# Substitutions in a minibinder against a Thermoproteus protein

The target was the Halobacterial output domain-containing protein from Thermoproteus, possibly a single domain of it.

Target sequence: MEPRPIYDVTDEGDREEAAGFLAEGIDGFALSIPEDLDLTEVEDLFRRTGAARVTVDASLWPREISVETDTARYVLRKVEEGVYRVERLT

Starting minibinder sequence: MIEERITLEELLEYIREEDEELYREVEGLVRELVEEKGGEVFKVTEDGEDWFFVRADFLDDDGNEVLRYFVFLPDGSVDMFYRVTPPQ

Computed backbone of the complex, before any changes:
Amino acid sequence: MEPRPIYDVTDEGDREEAAGFLAEGIDGFALSIPEDLDLTEVEDLFRRTGAARVTVDASLWPREISVETDTARYVLRKVEEGVYRVERLT
Amino acid sequence: MIEERITLEELLEYIREEDEELYREVEGLVRELVEEKGGEVFKVTEDGEDWFFVRADFLDDDGNEVLRYFVFLPDGSVDMFYRVTPPQ
């Protein structure tokens, strides 16, 4: 059972590294997202995967954030305040 | 979301009852995180679902801040997360 990183969406380097894993089809790590919720940084992370289109749906915030790209769908599910697990759905 | 602090033994009893093989895999790691690293155990309830996490925030031997989680999901799976922040 290998621990996985928590990436801070406000940090550009973390967005780049997390996006690299997502582009390789690796999920199950966590994202640290500030309480004041800035969707532009979340969108930027998913654009760094190489996606041409990214739609971020926070209608179920703070429980979850849905992200749809032109290649895949993801859910960011809250573990605790400000910490979300990333899951690829398809 | 409702977070309630529970005891280490309450969590371990839950895990053992749900999945004895998982219990054997994680018991030592969870105990170490709580008893040696000061981790705290929480039960979370949201929308009729329950899950659990253990959170520890401690300094390692090099002075880095280490944040560790164990998350026990409603489907019986476990995730482990970490973050290491170097000293300034």

All structures and effects on binding were predicted by a model, and none was measured in an assay.

(1) The binder substitution Phe81→Tyr was predicted to be deleterious relative to the starting design, which served as the initial reference. It added a hydroxyl to an aromatic ring in strand 5. Neither design could be placed reliably on the target, so no contact accounted for the difference.

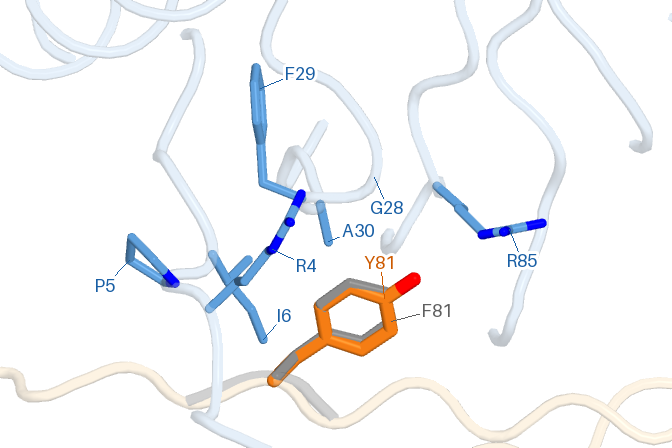
Phe81→Tyr with target residues including Ile6, Phe29, Ala30 and Arg85; close-ups show the old side chain in gray, the new one in orange and target residues in blue. These views use one predicted model apiece and draw its polar contacts as dashes; the text follows the consensus of the predictions, so the two can differ.

(2) With Tyr69→Lys, predicted affinity was lower. A flexible, positively charged side chain replaced an aromatic one in binder strand 4. The binding mode remained uncertain, leaving the effects of the lost ring and the added charge unresolved.

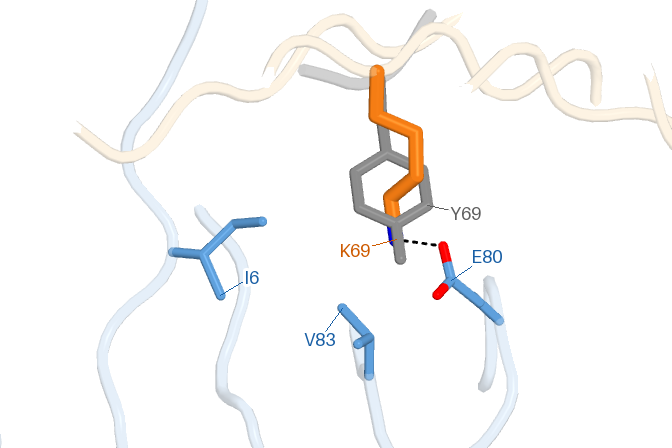
Tyr69→Lys with target Ile6, Glu80 and Val83.

(3) The mutant Asp47→Pro/Arg55→Ala/Leu73→Phe was expected to reduce affinity. It removed charges from a binder loop and strand 3 and enlarged a hydrophobic residue in strand 4. No dependable complex emerged, and the three effects could not be separated.

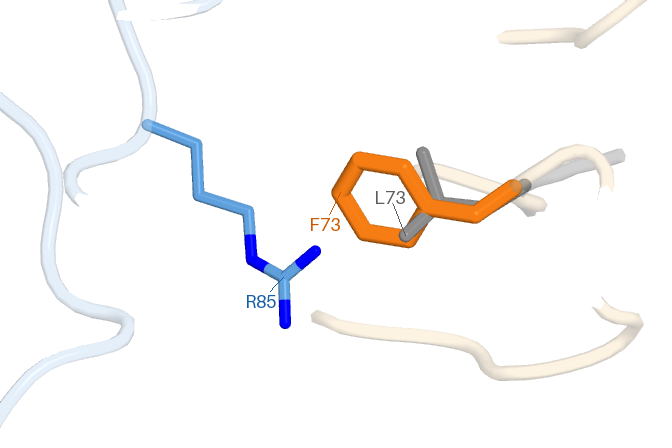
Leu73→Phe with target Arg85.

(4) Arg68→Phe/Met80→Gln/Tyr82→Pro, in binder strands 4 and 5, was predicted to be damaging. Proline lacks the amide hydrogen used in strand pairing and may have disturbed strand 5, although there were no trustworthy contacts to support this inference.

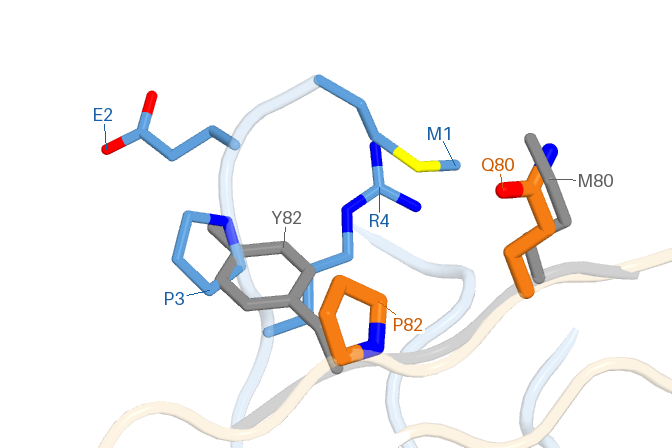
Tyr82→Pro and Met80→Gln with target Met1 to Arg4, the old binder superposed on the new pose.

(5) Predicted affinity was lower for Glu3→Asp/Leu73→Ile/Phe81→Tyr. These were conservative changes in binder strands 1, 4 and 5, and the binder's placement stayed undefined. Phe81→Tyr had been unfavorable alone and may have contributed here.

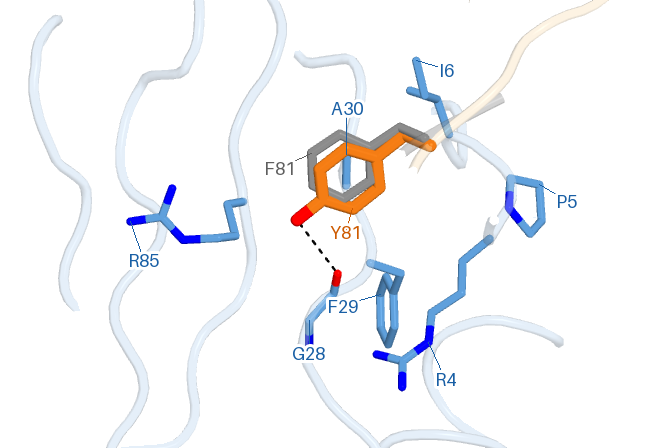
Phe81→Tyr with target residues including Ile6, Phe29 and Arg85.

(6) With Asp79→Asn, the modelled interface improved greatly, and this mutant became the reference. The binder now adopted a defined position, with its strand 5 paired against the target strand containing Arg4 and Ile6. Binder Asn79 itself only grazed target Arg85, so its direct contacts did not explain the gain. Removing a negative charge from an acidic binder may have made this strand easier to bring against a target that is also acidic overall.

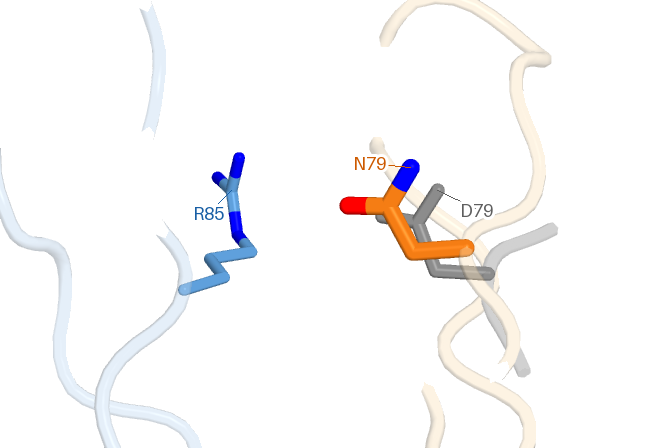
Asp79→Asn with target Arg85.

(7) Met1→Glu was predicted to be neutral and was not retained. The binder's terminal methionine had rested against target Lys78, whereas the glutamate made only marginal contact with target Arg63. The packing of this loop residue therefore appeared to contribute little.

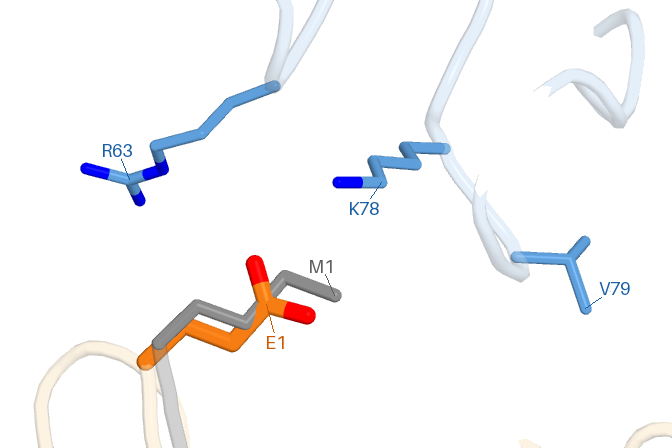
Binder Met1→Glu with target Arg63, Lys78 and Val79.

(8) The modelled interface deteriorated sharply with Phe53→Leu/Asn79→Glu/Tyr82→Arg, and the binder could no longer be positioned with confidence. In the reference, binder Phe53 had lain against target Val79 and Glu80. Binder Tyr82 had covered target Pro3, Arg4 and Pro5 while forming backbone hydrogen bonds with target Arg4 and Ile6. The mutant removed both rings and restored a negative charge at binder position 79, any of which could have been responsible.

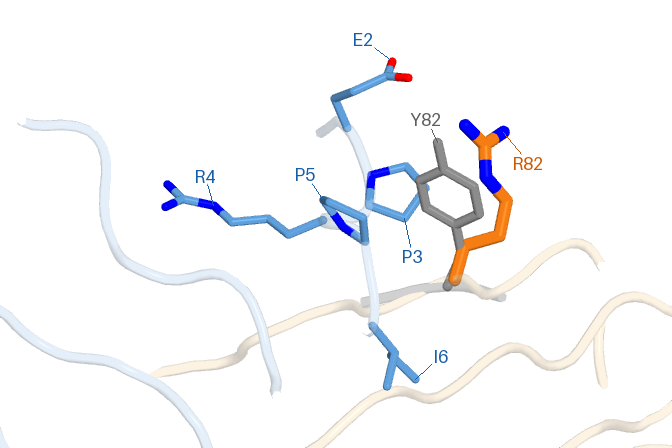
Tyr82→Arg with target Glu2 to Ile6.

(9) Phe81→Tyr, now in the Asn79 background, was predicted to be strongly deleterious. Binder Phe81 had nestled among target Ile6, Phe29, Ala30 and Arg85, but the tyrosine mutant had no reliable binding mode. Since the side chains differ by only a hydroxyl, this largely hydrophobic site probably lacked either room for that group or a hydrogen-bonding partner to compensate for burying it.

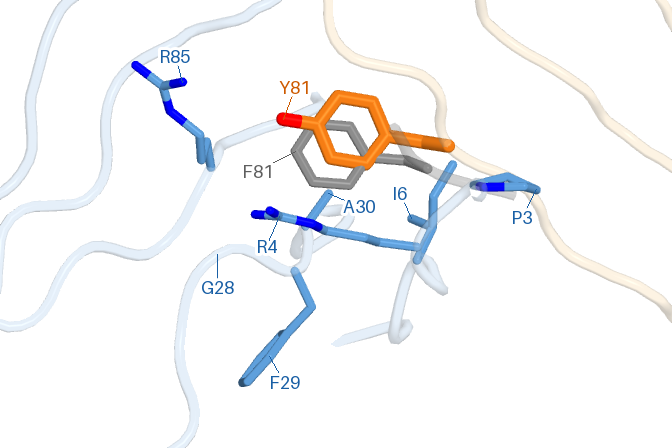
Phe81→Tyr with target residues including Ile6, Gly28, Phe29 and Ala30.

(10) Predicted affinity was much lower for Phe53→Leu/Asn79→Asp/Met80→Gln. Binder Leu53 still reached target Val79 but not Glu80, and binder Val71 lost its contact with target Val79. Binder Gln80 kept the backbone hydrogen bond to target Arg4 and the packing with target Met1 and Pro3, while losing that with Glu2. Binder Asp79 formed a salt bridge with target Arg85, yet aspartate had been far less favorable than asparagine when compared alone. An attractive ion pair was thus a poor guide to the overall result.

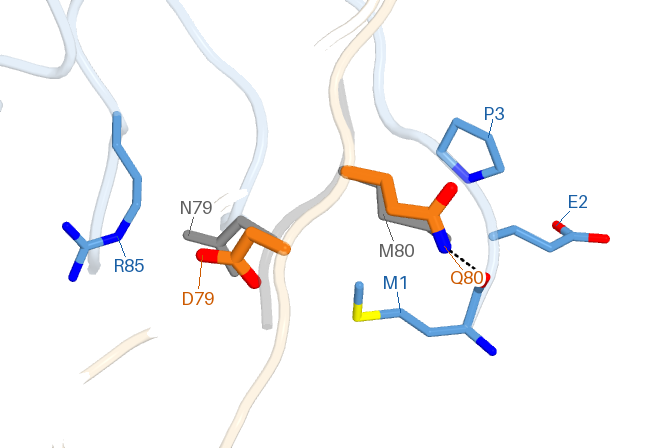
Met80→Gln and Asn79→Asp with target Met1, Glu2, Pro3 and Arg85.

(11) Arg55→Leu/Val78→Leu/Phe81→Val was expected to reduce affinity severely. Binder Arg55 had formed a salt bridge with target Glu80, and binder Val78 had touched target Met1; the mutant gave no credible complex. Loss of the charge pair and underfilling of the site occupied by binder Phe81 were both plausible causes, though neither was isolated.

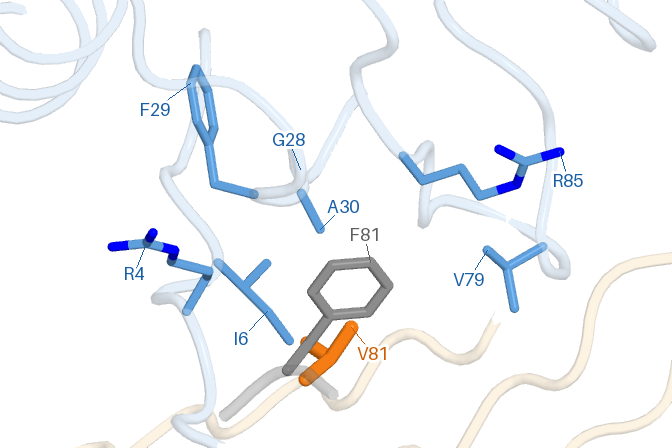
Phe81→Val with target residues including Ile6, Phe29 and Ala30, the mutant superposed on the earlier design's pose.

(12) Met1→Glu/Glu3→Val/Phe53→Tyr was predicted to be beneficial, and all three substitutions were carried forward. Binder Tyr53 preserved the ring's contacts with target Val79 and Glu80 and added a hydrogen bond to the latter. Binder Val3 made no persistent contact, but replaced a negative charge that had lain close to the same target glutamate. Binder Glu1 only brushed target Lys78 and had been neutral alone. The gain therefore probably came from better complementarity around target Glu80, through either or both of the other changes.

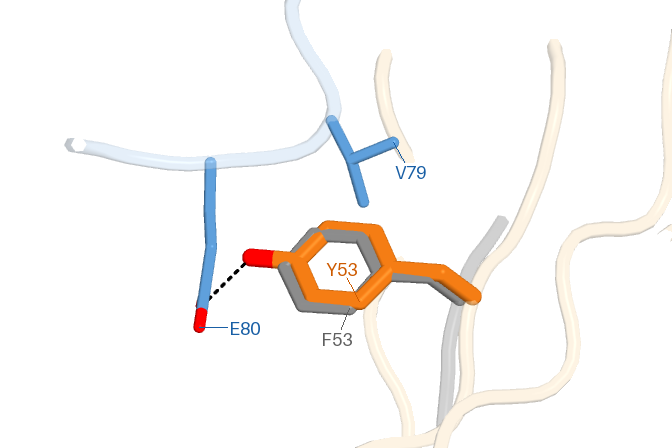
Phe53→Tyr with target Val79 and Glu80.

(13) Predicted affinity was higher with Met80→Val, which entered the reference. Like the methionine, binder Val80 lay against target Met1 and Pro3 and formed a backbone hydrogen bond with target Arg4. Contact with target Glu2 disappeared, as did a hydrogen bond from binder Arg83 to target Ser32, so the contacts did not explain the improvement. The preference of β-branched residues for extended conformations may have stabilized the pairing strand.

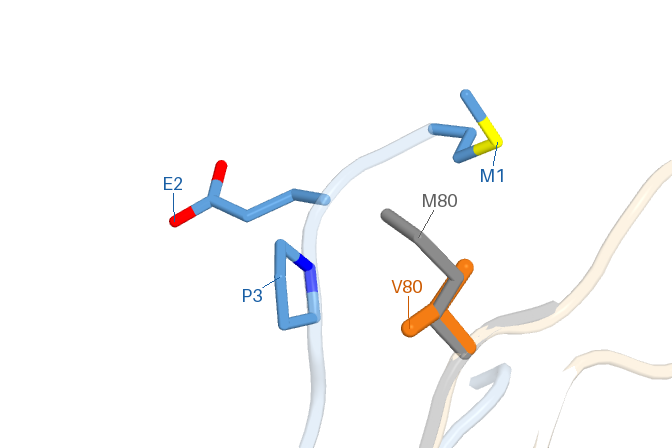
Met80→Val with target Met1, Glu2 and Pro3.

(14) Arg68→Leu was predicted to be tolerated, with essentially no change, and the reference was kept. The arginine in binder strand 4 had scarcely reached target Pro3, and the leucine had no lasting target contact. Binder Phe70 gained a contact with target Met1, without evident benefit.

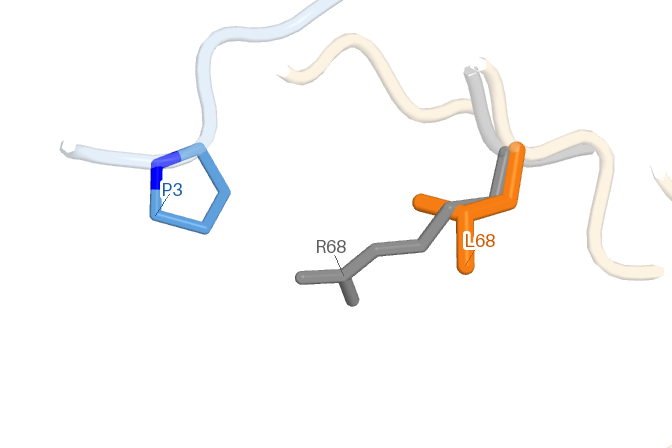
Arg68→Leu with target Pro3.

(15) The modelled interface deteriorated with Val80→Trp. Tryptophan retained the packing against target Met1 and Pro3 and the backbone bond to target Arg4, so its bulk recruited no new partner, and no lost contact explained the decline. Valine's advantage over both methionine and tryptophan suggested that compactness or strand propensity mattered more here than hydrophobic area.

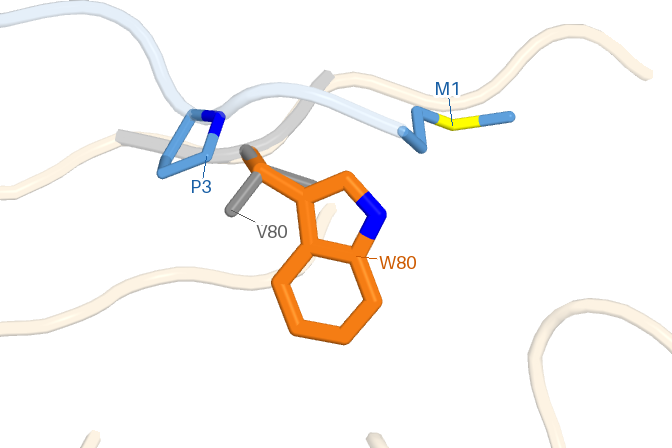
Val80→Trp with target Met1 and Pro3.

(16) Lys37→Tyr/Leu67→Glu/Leu73→Ala was predicted to be highly damaging, and no well-defined complex remained. Binder Lys37, in helix 2, had made no stable target contact, whereas Leu67 and Leu73 in strand 4 had leaned on target Ile6 and Arg85, respectively. Placing a carboxylate beside the isoleucine and truncating the other leucine seemed the likelier causes, but their shares were unknown.

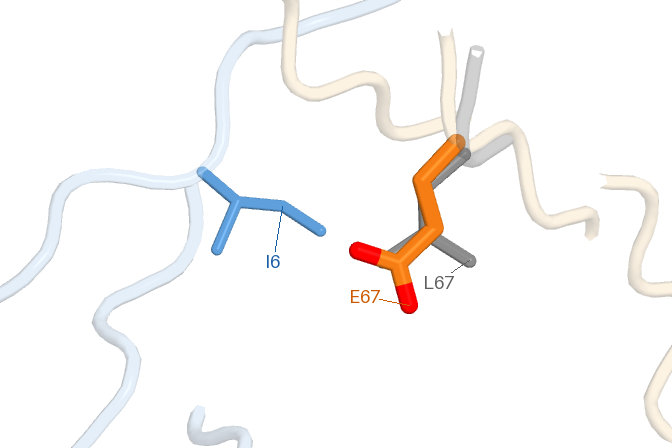
Leu67→Glu with target Ile6.

(17) Tyr53→Leu was expected to reduce affinity. Leucine maintained contact with target Val79 but lost both the packing and the hydrogen bond with target Glu80. This supported a role for tyrosine's reach and polar tip in binder strand 3, without distinguishing the contribution of the ring from that of the hydroxyl.

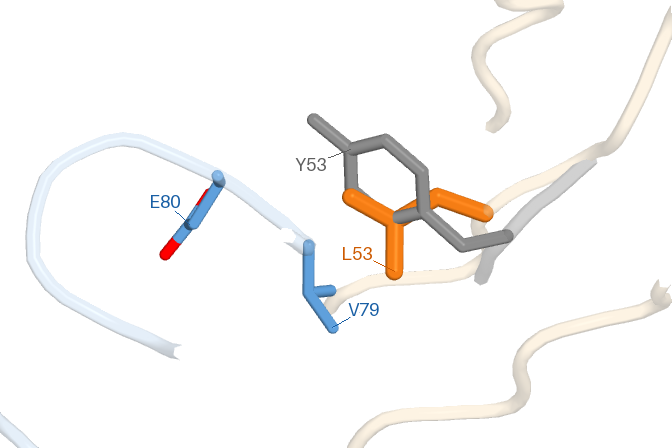
Tyr53→Leu with target Val79 and Glu80.

(18) For Glu1→Arg/Asp47→Ser/Tyr82→Leu, predicted affinity was lower. Binder Arg1 gained a hydrogen bond to the backbone of target Val79 and packed against target Lys78, bringing like charges together. Binder Ser47 replaced a salt bridge to target Arg63 with a hydrogen bond, and binder Glu46 lost its packing against that arginine. Binder Leu82 preserved the backbone pairing but packed only against target Pro3, no longer Arg4 or Pro5. Poorer charge matching and reduced coverage may both have contributed.

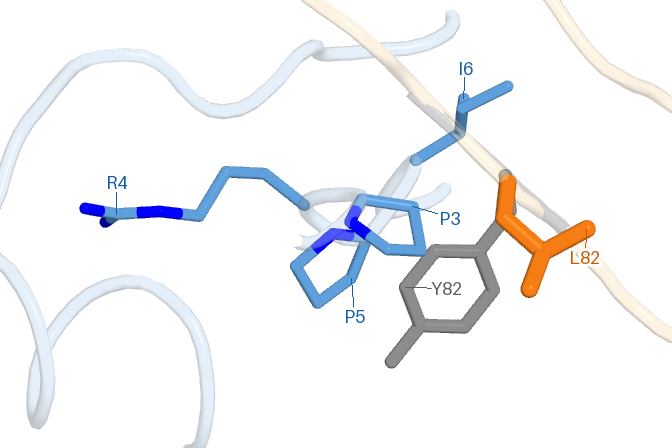
Tyr82→Leu with target Pro3, Arg4, Pro5 and Ile6.

The best design overall was mutant 13, which carried Met1→Glu/Glu3→Val/Phe53→Tyr/Asp79→Asn/Met80→Val. Its interface was modelled with confidence, and its predicted affinity was much higher than that of the starting design.

Final sequence: EIVERITLEELLEYIREEDEELYREVEGLVRELVEEKGGEVFKVTEDGEDWFYVRADFLDDDGNEVLRYFVFLPDGSVNVFYRVTPPQ

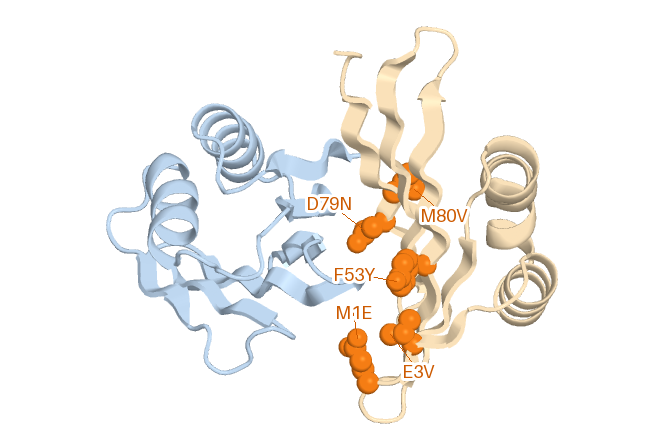
The whole final complex, with the target in pale blue, the binder in pale orange and side chains differing from the start as orange spheres.

Taken together, the predictions favored a binder strand paired with the backbone of target Arg4 and Ile6 through binder positions 80 and 82. Along that strand, they preferred neutral asparagine to aspartate at 79, compact valine at 80, and phenylalanine at 81 against target Ile6, Phe29, Ala30 and Arg85. Binder Tyr82 covered target Pro3 to Pro5, although it was only replaced alongside other substitutions. Hydrophobic Leu67, Val71 and Leu73 on the neighboring binder strand extended the packing.

Around target Glu80, the favored design supplied hydrogen bonds from binder Tyr53 and Tyr69 and a salt bridge from binder Arg55, with no acid at binder position 3. Its acidic Glu46 and Asp47 paired with target Arg63. Single substitutions argued against tyrosine at binder position 81, tryptophan at 80, aspartate at 79, lysine at 69 and leucine at 53. Combined mutants suggested, less directly, avoiding charge beside target Ile6 and preserving the salt bridges to target Glu80 and Arg63.